Side-chain changes in a minibinder against a phage-related protein

A surface that mixes charged and nonpolar groups asks a binder to cover the nonpolar ones without leaving the charges unpaired. The site on this target, a phage-related protein from Pseudomonadota, was of that kind, with lysine and arginine close to alanine, leucine and phenylalanine. The starting point was a 66-residue helical minibinder. All structures and binding effects described here were computed estimates, which only experiments could confirm.

Target sequence: MKKLQAKFYRTQGGIEPAREFLKELDPLDRKTVGADVATVEFGWPVGMPTCRPLGNGLWEVRSRISNGRIVRVIFCIADEAMVLLHGFVKKSQKTPKTDLDLAKSRKKEMEK

Starting binder sequence: MDLDNMSDDELAKEFIKLAKKEIKTKNKKIKKKLLKKMFKIYKRLKGYSSPPFDIFEEDPEFKKLQ

Predicted structure:
Amino acid sequence: MKKLQAKFYRTQGGIEPAREFLKELDPLDRKTVGADVATVEFGWPVGMPTCRPLGNGLWEVRSRISNGRIVRVIFCIADEAMVLLHGFVKKSQKTPKTDLDLAKSRKKEMEK
Amino acid sequence: MDLDNMSDDELAKEFIKLAKKEIKTKNKKIKKKLLKKMFKIYKRLKGYSSPPFDIFEEDPEFKKLQ
Repeated sequence: MKKLQAKFYRTQGGIEPAREFLKELDPLDRKTVGADVATVEFGWPVGMPTCRPLGNGLWEVRSRISNGRIVRVIFCIADEAMVLLHGFVKKSQKTPKTDLDLAKSRKKEMEK
Repeated sequence: MDLDNMSDDELAKEFIKLAKKEIKTKNKKIKKKLLKKMFKIYKRLKGYSSPPFDIFEEDPEFKKLQ
């Protein structure tokens, strides 16, 4: 029934950056993101507006949170896991290059 | 609702359904009732590791139930 298993990417130092990002959100916003991640876990593949392909094996989960902001969590898929690489809050017209590059770097590090 | 007869996947789906309701509800009394139902499901899913459940563990009102 569950299509993917969500996991947090973990650095060599044991830090899970996406988890730390989510812990900084207000409780209501954090729950909203968690519910959207779970929706992807059970419903993969999931299309717009919840999930958007970014290319290079990356996707993002988009969650509309308080104050008109959008949380974006970039993930990749490995061995039936959706690995949560990077989370950020931005109401931008496109995914910022710095956030995309960070996610690409983490995906490459995970694949070693 | 009969939680004892639900599979882990059914319990997880019910938890998410309740979470979405709790998120949308403004009435604090109703939110508290939903959180209590979610906690009962959460306790039955103690082997079920997933970031959404980890995230809900950190909710201040949810932590009070533990």

The binder's first helix lay along a target helix, placing Ile23 near target Leu28 and Lys31, Ile16 against target Ala38, and Lys13 against target Phe42. A binder loop reached target Lys2 and Gln5, and the third helix met target Phe8, Arg19 and Arg30. This design served as the first lead. Every mutation was made in the binder, and each design was compared with the current lead.

The first design changed leucine 35 to methionine, phenylalanine 56 to valine and aspartate 59 to glutamine, and was a poorer predicted binder. Phe56 had rested against target Lys31, and Asp59 had formed a salt bridge with it, while Leu35, in the second helix, had no consistent target contact. Valine offered less surface and glutamine no charge, but the complex could not be modelled reliably, so the cause remained uncertain.

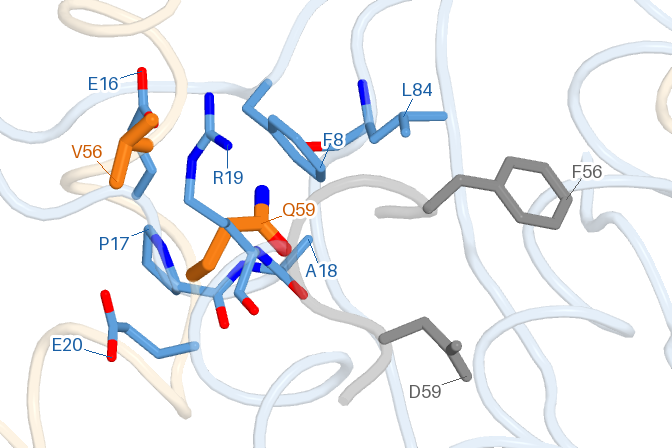
Aspartate 59 to glutamine and phenylalanine 56 to valine, overlaid on the earlier pose near target Phe8 and Arg19, with old side chains gray, new ones orange and target residues blue. Each close-up shows one of several predicted models, with close polar atoms joined by dashes; the text goes by what most predictions agree on, which may be fewer bonds.

Mutating leucine 35 to isoleucine, phenylalanine 56 to tyrosine and aspartate 59 to asparagine was expected to reduce affinity. Tyrosine kept an aromatic ring, whereas asparagine gave up the charge that had paired with target Lys31. No dependable pose emerged, and the effects of the mutations could not be separated.

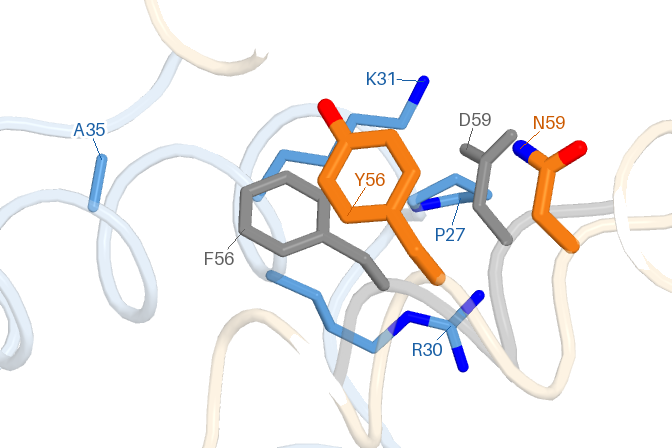
Aspartate 59 to asparagine and phenylalanine 56 to tyrosine, with target Arg30 and Lys31.

Changing leucine 35 to tyrosine, isoleucine 55 to asparagine and aspartate 59 to serine gave a poorer predicted binder. Ile55, in the third helix, had lain against target Leu22 and Arg30. A polar amide there and a neutral serine at 59 may have weakened both nonpolar and ionic contacts, although the binding geometry was too uncertain to tell.

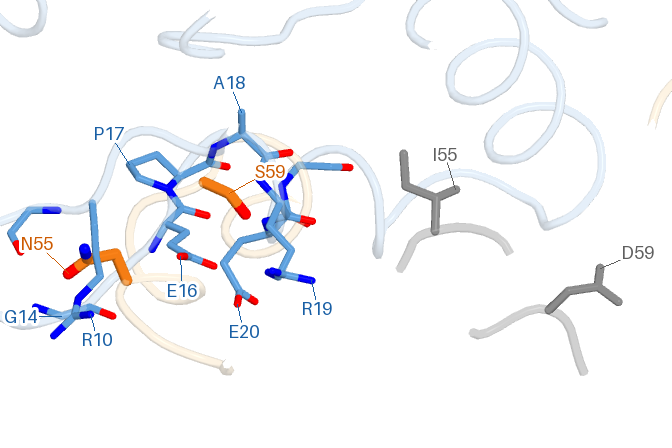
Isoleucine 55 to asparagine and aspartate 59 to serine, overlaid on the earlier pose near target Arg19 and Phe21.

The combination of lysine 20 to asparagine, leucine 35 to alanine and phenylalanine 56 to leucine was expected to reduce affinity. Lys20 had reached from the first helix across target Ala35 to hydrogen bond with Thr39, a span that asparagine might not cover. Leucine also removed the ring beside target Lys31. This design could not be placed with confidence, and the starting sequence remained the lead.

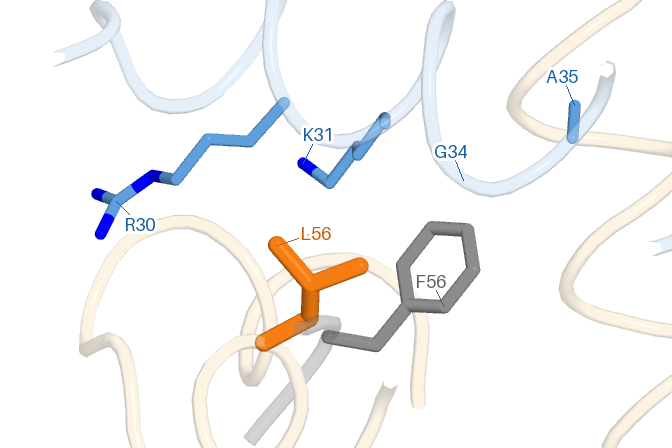
Phenylalanine 56 to leucine, with target Arg30, Lys31 and Ala35.

On its own, lysine 20 to arginine produced a better predicted binder. Arg20 kept the contact with target Ala35 and the hydrogen bond to Thr39, and added a salt bridge to Asp36 and a hydrogen bond to the Ala35 backbone. Binder Ile16 also gained contact with target Ala35. The likely explanation was that arginine's broad guanidinium group could serve several acceptors at once. This design became the current lead.

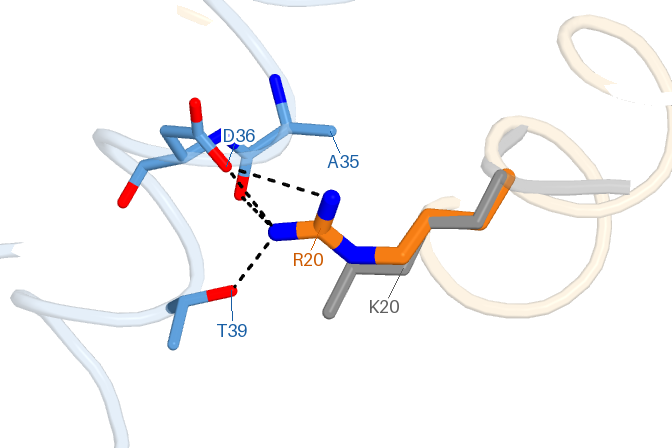
Lysine 20 to arginine, with target Ala35, Asp36 and Thr39.

A design carrying arginine 20 to proline, tyrosine 48 to phenylalanine and serine 50 to threonine was a poorer predicted binder. Proline could not reproduce the arginine's polar contacts and tends to disrupt helices. In the binder loop, Tyr48 had hydrogen bonded to target Lys2 and Ser50 to target Glu41; phenylalanine lacked a hydroxyl, while threonine kept one. Without a trustworthy pose, proline was only a plausible suspect.

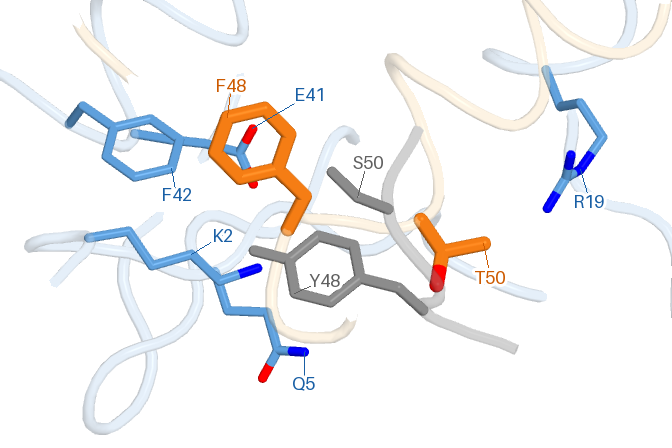
Serine 50 to threonine and tyrosine 48 to phenylalanine, with target Lys2, Gln5 and Glu41.

Together, isoleucine 16 to valine, proline 52 to asparagine and aspartate 59 to tryptophan were expected to reduce affinity. Ile16 had covered target Ala35 and Ala38, and Pro52 had sat against target Gly34, Val37, Ala38 and Glu41. Shortening one and making the other polar may have loosened this close fit, and tryptophan could not form a salt bridge with target Lys31. The modelled arrangement was unreliable.

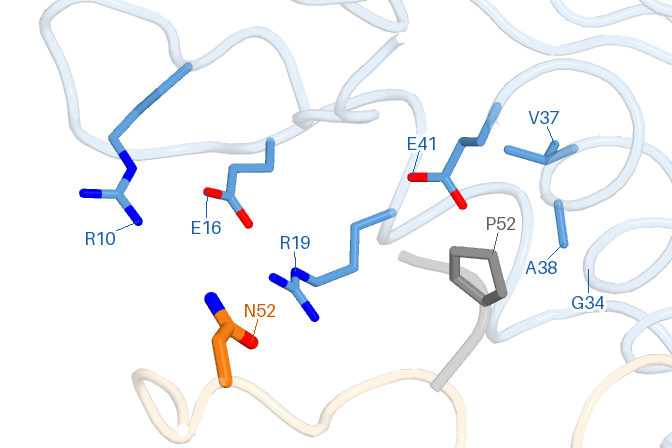
Proline 52 to asparagine, overlaid on the earlier pose near target Gly34, Val37 and Ala38.

Lysine 13 to isoleucine left predicted affinity essentially unchanged. Both side chains lay against target Phe42, suggesting that this first-helix position supplied hydrocarbon surface and that its charge mattered little. The current lead kept lysine.

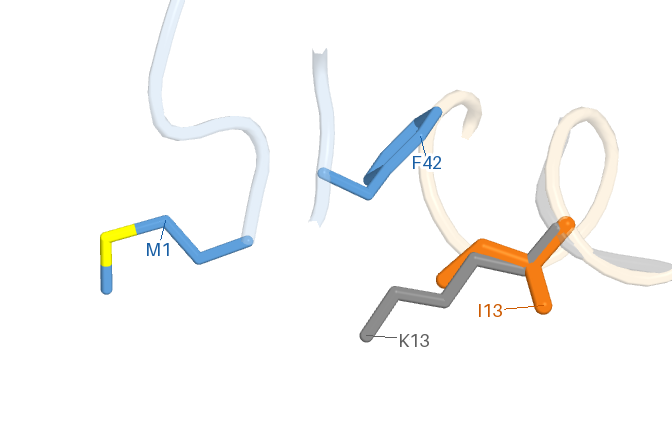
Lysine 13 to isoleucine, with target Met1 and Phe42.

With glutamate 22 changed to aspartate, the design was a comparable predicted binder. The shorter acid preserved the salt bridge from the first helix to target Lys31 and also rested against that residue, while binder Ile23 gained contact with target Thr32. Either acid apparently sufficed, and the mutation was not carried forward.

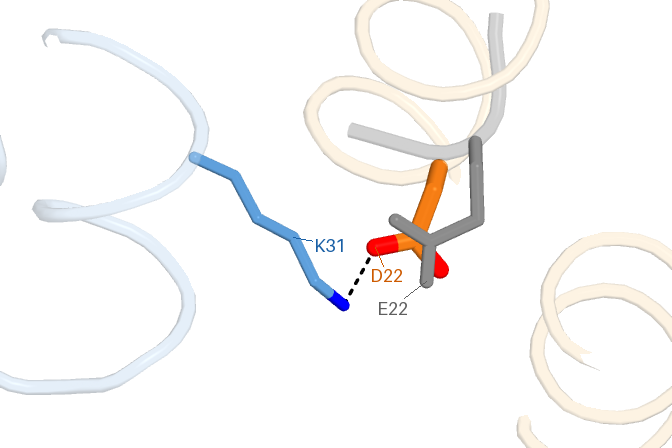
Glutamate 22 to aspartate, with target Lys31.

Mutating lysine 13 to arginine, glutamate 22 to tyrosine and aspartate 59 to glutamate yielded a poorer predicted binder. Positions 13 and 59 kept their charges, but tyrosine removed one of the acids paired with target Lys31. That loss may have mattered, though no credible pose was available to show it.

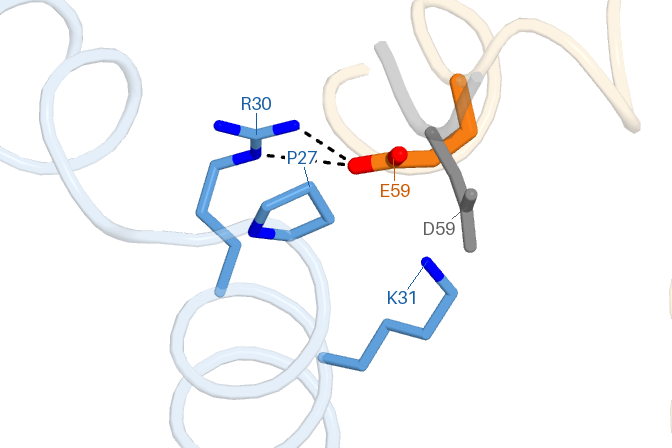
Aspartate 59 to glutamate, with target Pro27, Arg30 and Lys31.

The next design changed proline 51 to isoleucine, aspartate 54 to glutamate and phenylalanine 56 to tyrosine, and was a far better predicted binder. Pro51 had touched target Ala6, Lys7, Phe8 and Leu84, whereas Ile51 engaged only Phe8. Glu54 retained the salt bridge to target Arg19, and Tyr56 stayed against target Lys31. Binder Ser49 gained hydrogen bonds with target Lys2 and Gln5, and binder Ile16 shifted from target Ala35 to Phe42. Binder Ser50 lost its bond to target Glu41, and binder Pro52 its contact with target Val37.

The third helix may have settled more favorably, but these contacts did not explain so large a gain, and no single mutation could be credited. Tyr56 had also appeared in an earlier, poorer design, showing how combined mutations can obscure one another. All three were carried into the current lead.

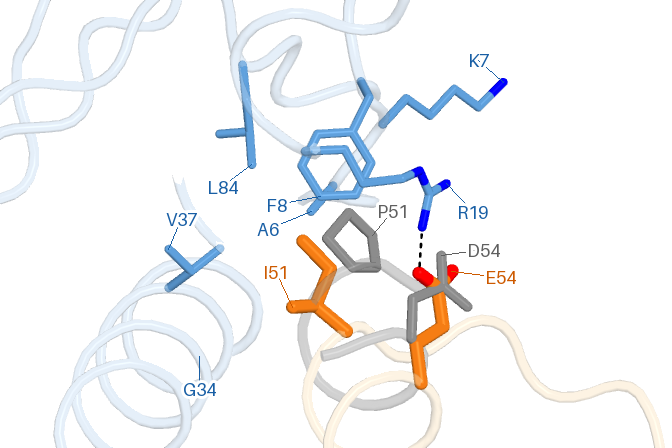
Proline 51 to isoleucine and aspartate 54 to glutamate, with target Phe8, Arg19 and Leu84.

Combining arginine 20 to methionine, isoleucine 51 to methionine and isoleucine 55 to valine was expected to reduce affinity sharply. The binder adopted a different pose. Met20 only grazed target Thr39 and Thr50, and the arginine's salt bridge and hydrogen bonds were gone. Met51 met target Ala6, Lys7 and Phe8, while position 55 moved from target Arg30 and Lys31 to Phe8. Losing the arginine anchor could have allowed this shift, though the other mutations may have contributed.

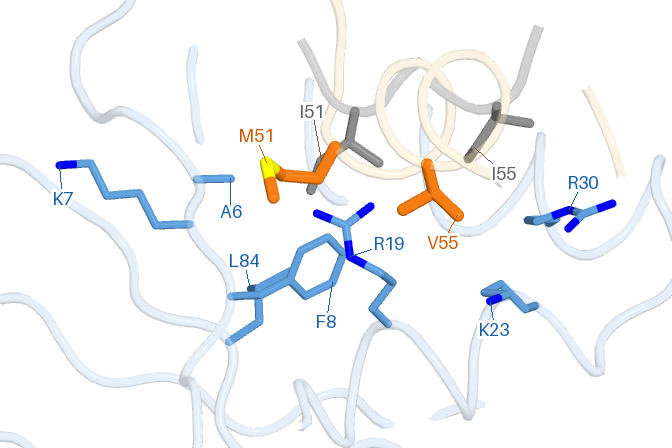
Isoleucine 51 to methionine and isoleucine 55 to valine, with target Phe8, Arg30 and Leu84.

A far poorer predicted binder resulted from serine 49 to threonine, isoleucine 51 to methionine and tyrosine 56 to glutamine. Thr49 kept hydrogen bonds to target Lys2 and Gln5, and Met51 extended beyond target Phe8 to Ala6, Val37 and Leu84. Gln56, however, made only marginal contact with target Lys31. Loss of the ring or the greater flexibility of methionine might have been responsible; the wider contacts at 51 did not rescue the design.

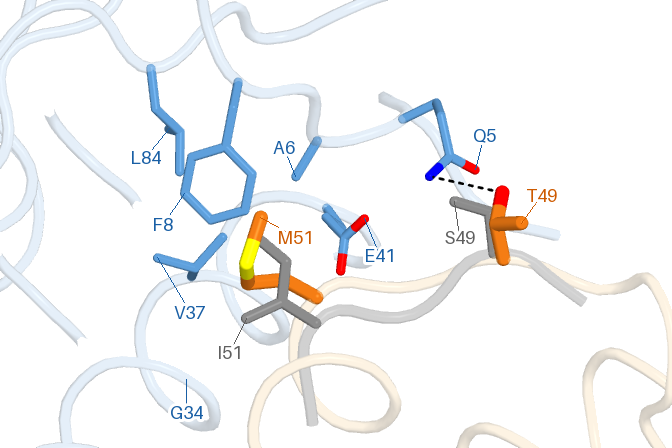
Isoleucine 51 to methionine and serine 49 to threonine, with target Gln5, Phe8 and Val37.

The single mutation of glutamate 54 to glutamine was expected to reduce affinity. The salt bridge to target Arg19 became a hydrogen bond, and a new contact between binder Ile51 and target Leu84 did not compensate. Because the two side chains are nearly identical in size, the result pointed to the negative charge as the useful feature.

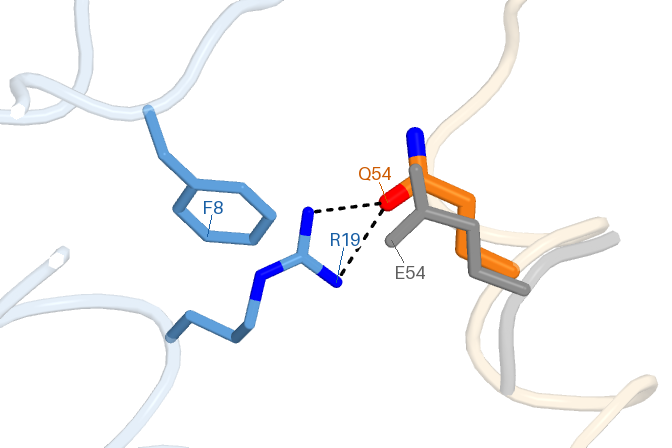
Glutamate 54 to glutamine, with target Phe8 and Arg19.

Changing aspartate 9 to leucine, alanine 12 to serine and serine 49 to aspartate made the design a poorer predicted binder. Leu9, in the first helix, stayed against target Met1 and Phe42 but lost aspartate's hydrogen bonds to the backbone of Met1 and Lys2. Ser12 brought a polar group to target Phe42, and Asp49 scarcely reached target Gln5 and Glu41. Binder Ile16 regained target Ala35, while binder Pro52 lost target Gly34. The missing hydrogen bonds offered a possible explanation.

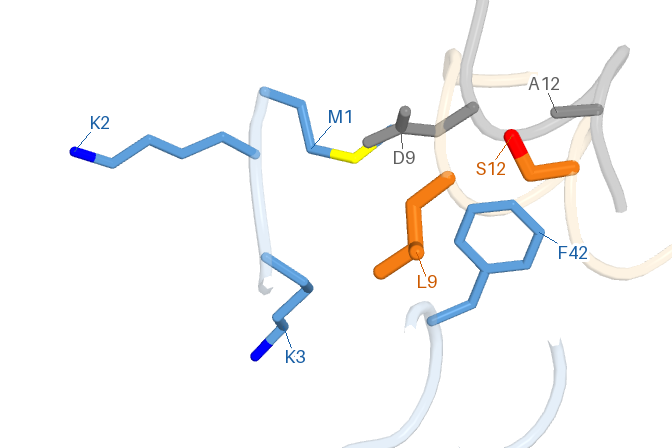
Aspartate 9 to leucine and alanine 12 to serine, with target Met1, Lys2 and Phe42.

Serine 49 to aspartate alone was expected to have little effect on affinity. Asp49 kept hydrogen bonds to target Lys2 and Gln5 and added a salt bridge to Lys7, perhaps offset by the cost of stripping water from the charges. The preceding decline therefore probably involved position 9 or 12. The current lead kept serine.

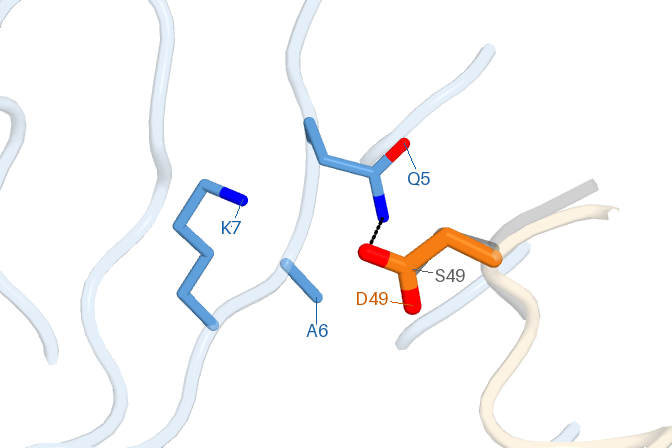
Serine 49 to aspartate, with target Gln5, Ala6 and Lys7.

The best design overall carried lysine 20 to arginine, proline 51 to isoleucine, aspartate 54 to glutamate and phenylalanine 56 to tyrosine. It was a far better predicted binder than the starting design, and its interface was modelled with confidence.

Final binder sequence: MDLDNMSDDELAKEFIKLARKEIKTKNKKIKKKLLKKMFKIYKRLKGYSSIPFEIYEEDPEFKKLQ

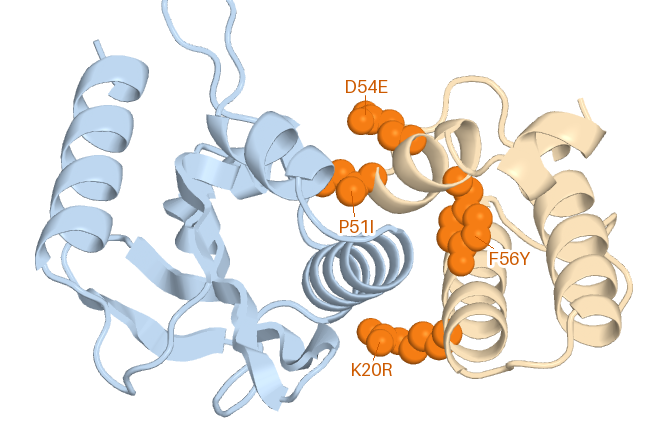
The whole final complex, with the target pale blue, the binder pale orange and side chains that differ from the start as orange spheres.

The predictions most clearly favored arginine at binder position 20, facing target Ala35, Asp36 and Thr39, and an acid at 54, facing target Arg19. With less certainty, they favored acids at 22 and 59 and an aromatic ring at 56 around target Lys31, and aspartate at 9 beside the target's amino terminus. The nonpolar contacts of the best design came chiefly from Ala12, Ile16, Ile23, Ile51, Pro52 and Ile55, with Ile51 against target Phe8. Position 13 tolerated lysine or isoleucine, 22 either acid, and 49 serine or aspartate. The predictions argued against neutralizing position 54 and, on evidence from combined mutations only, against removing the charge at 20, placing methionine at 51 or losing the ring at 56. Additional contacts alone did not ensure better predicted binding.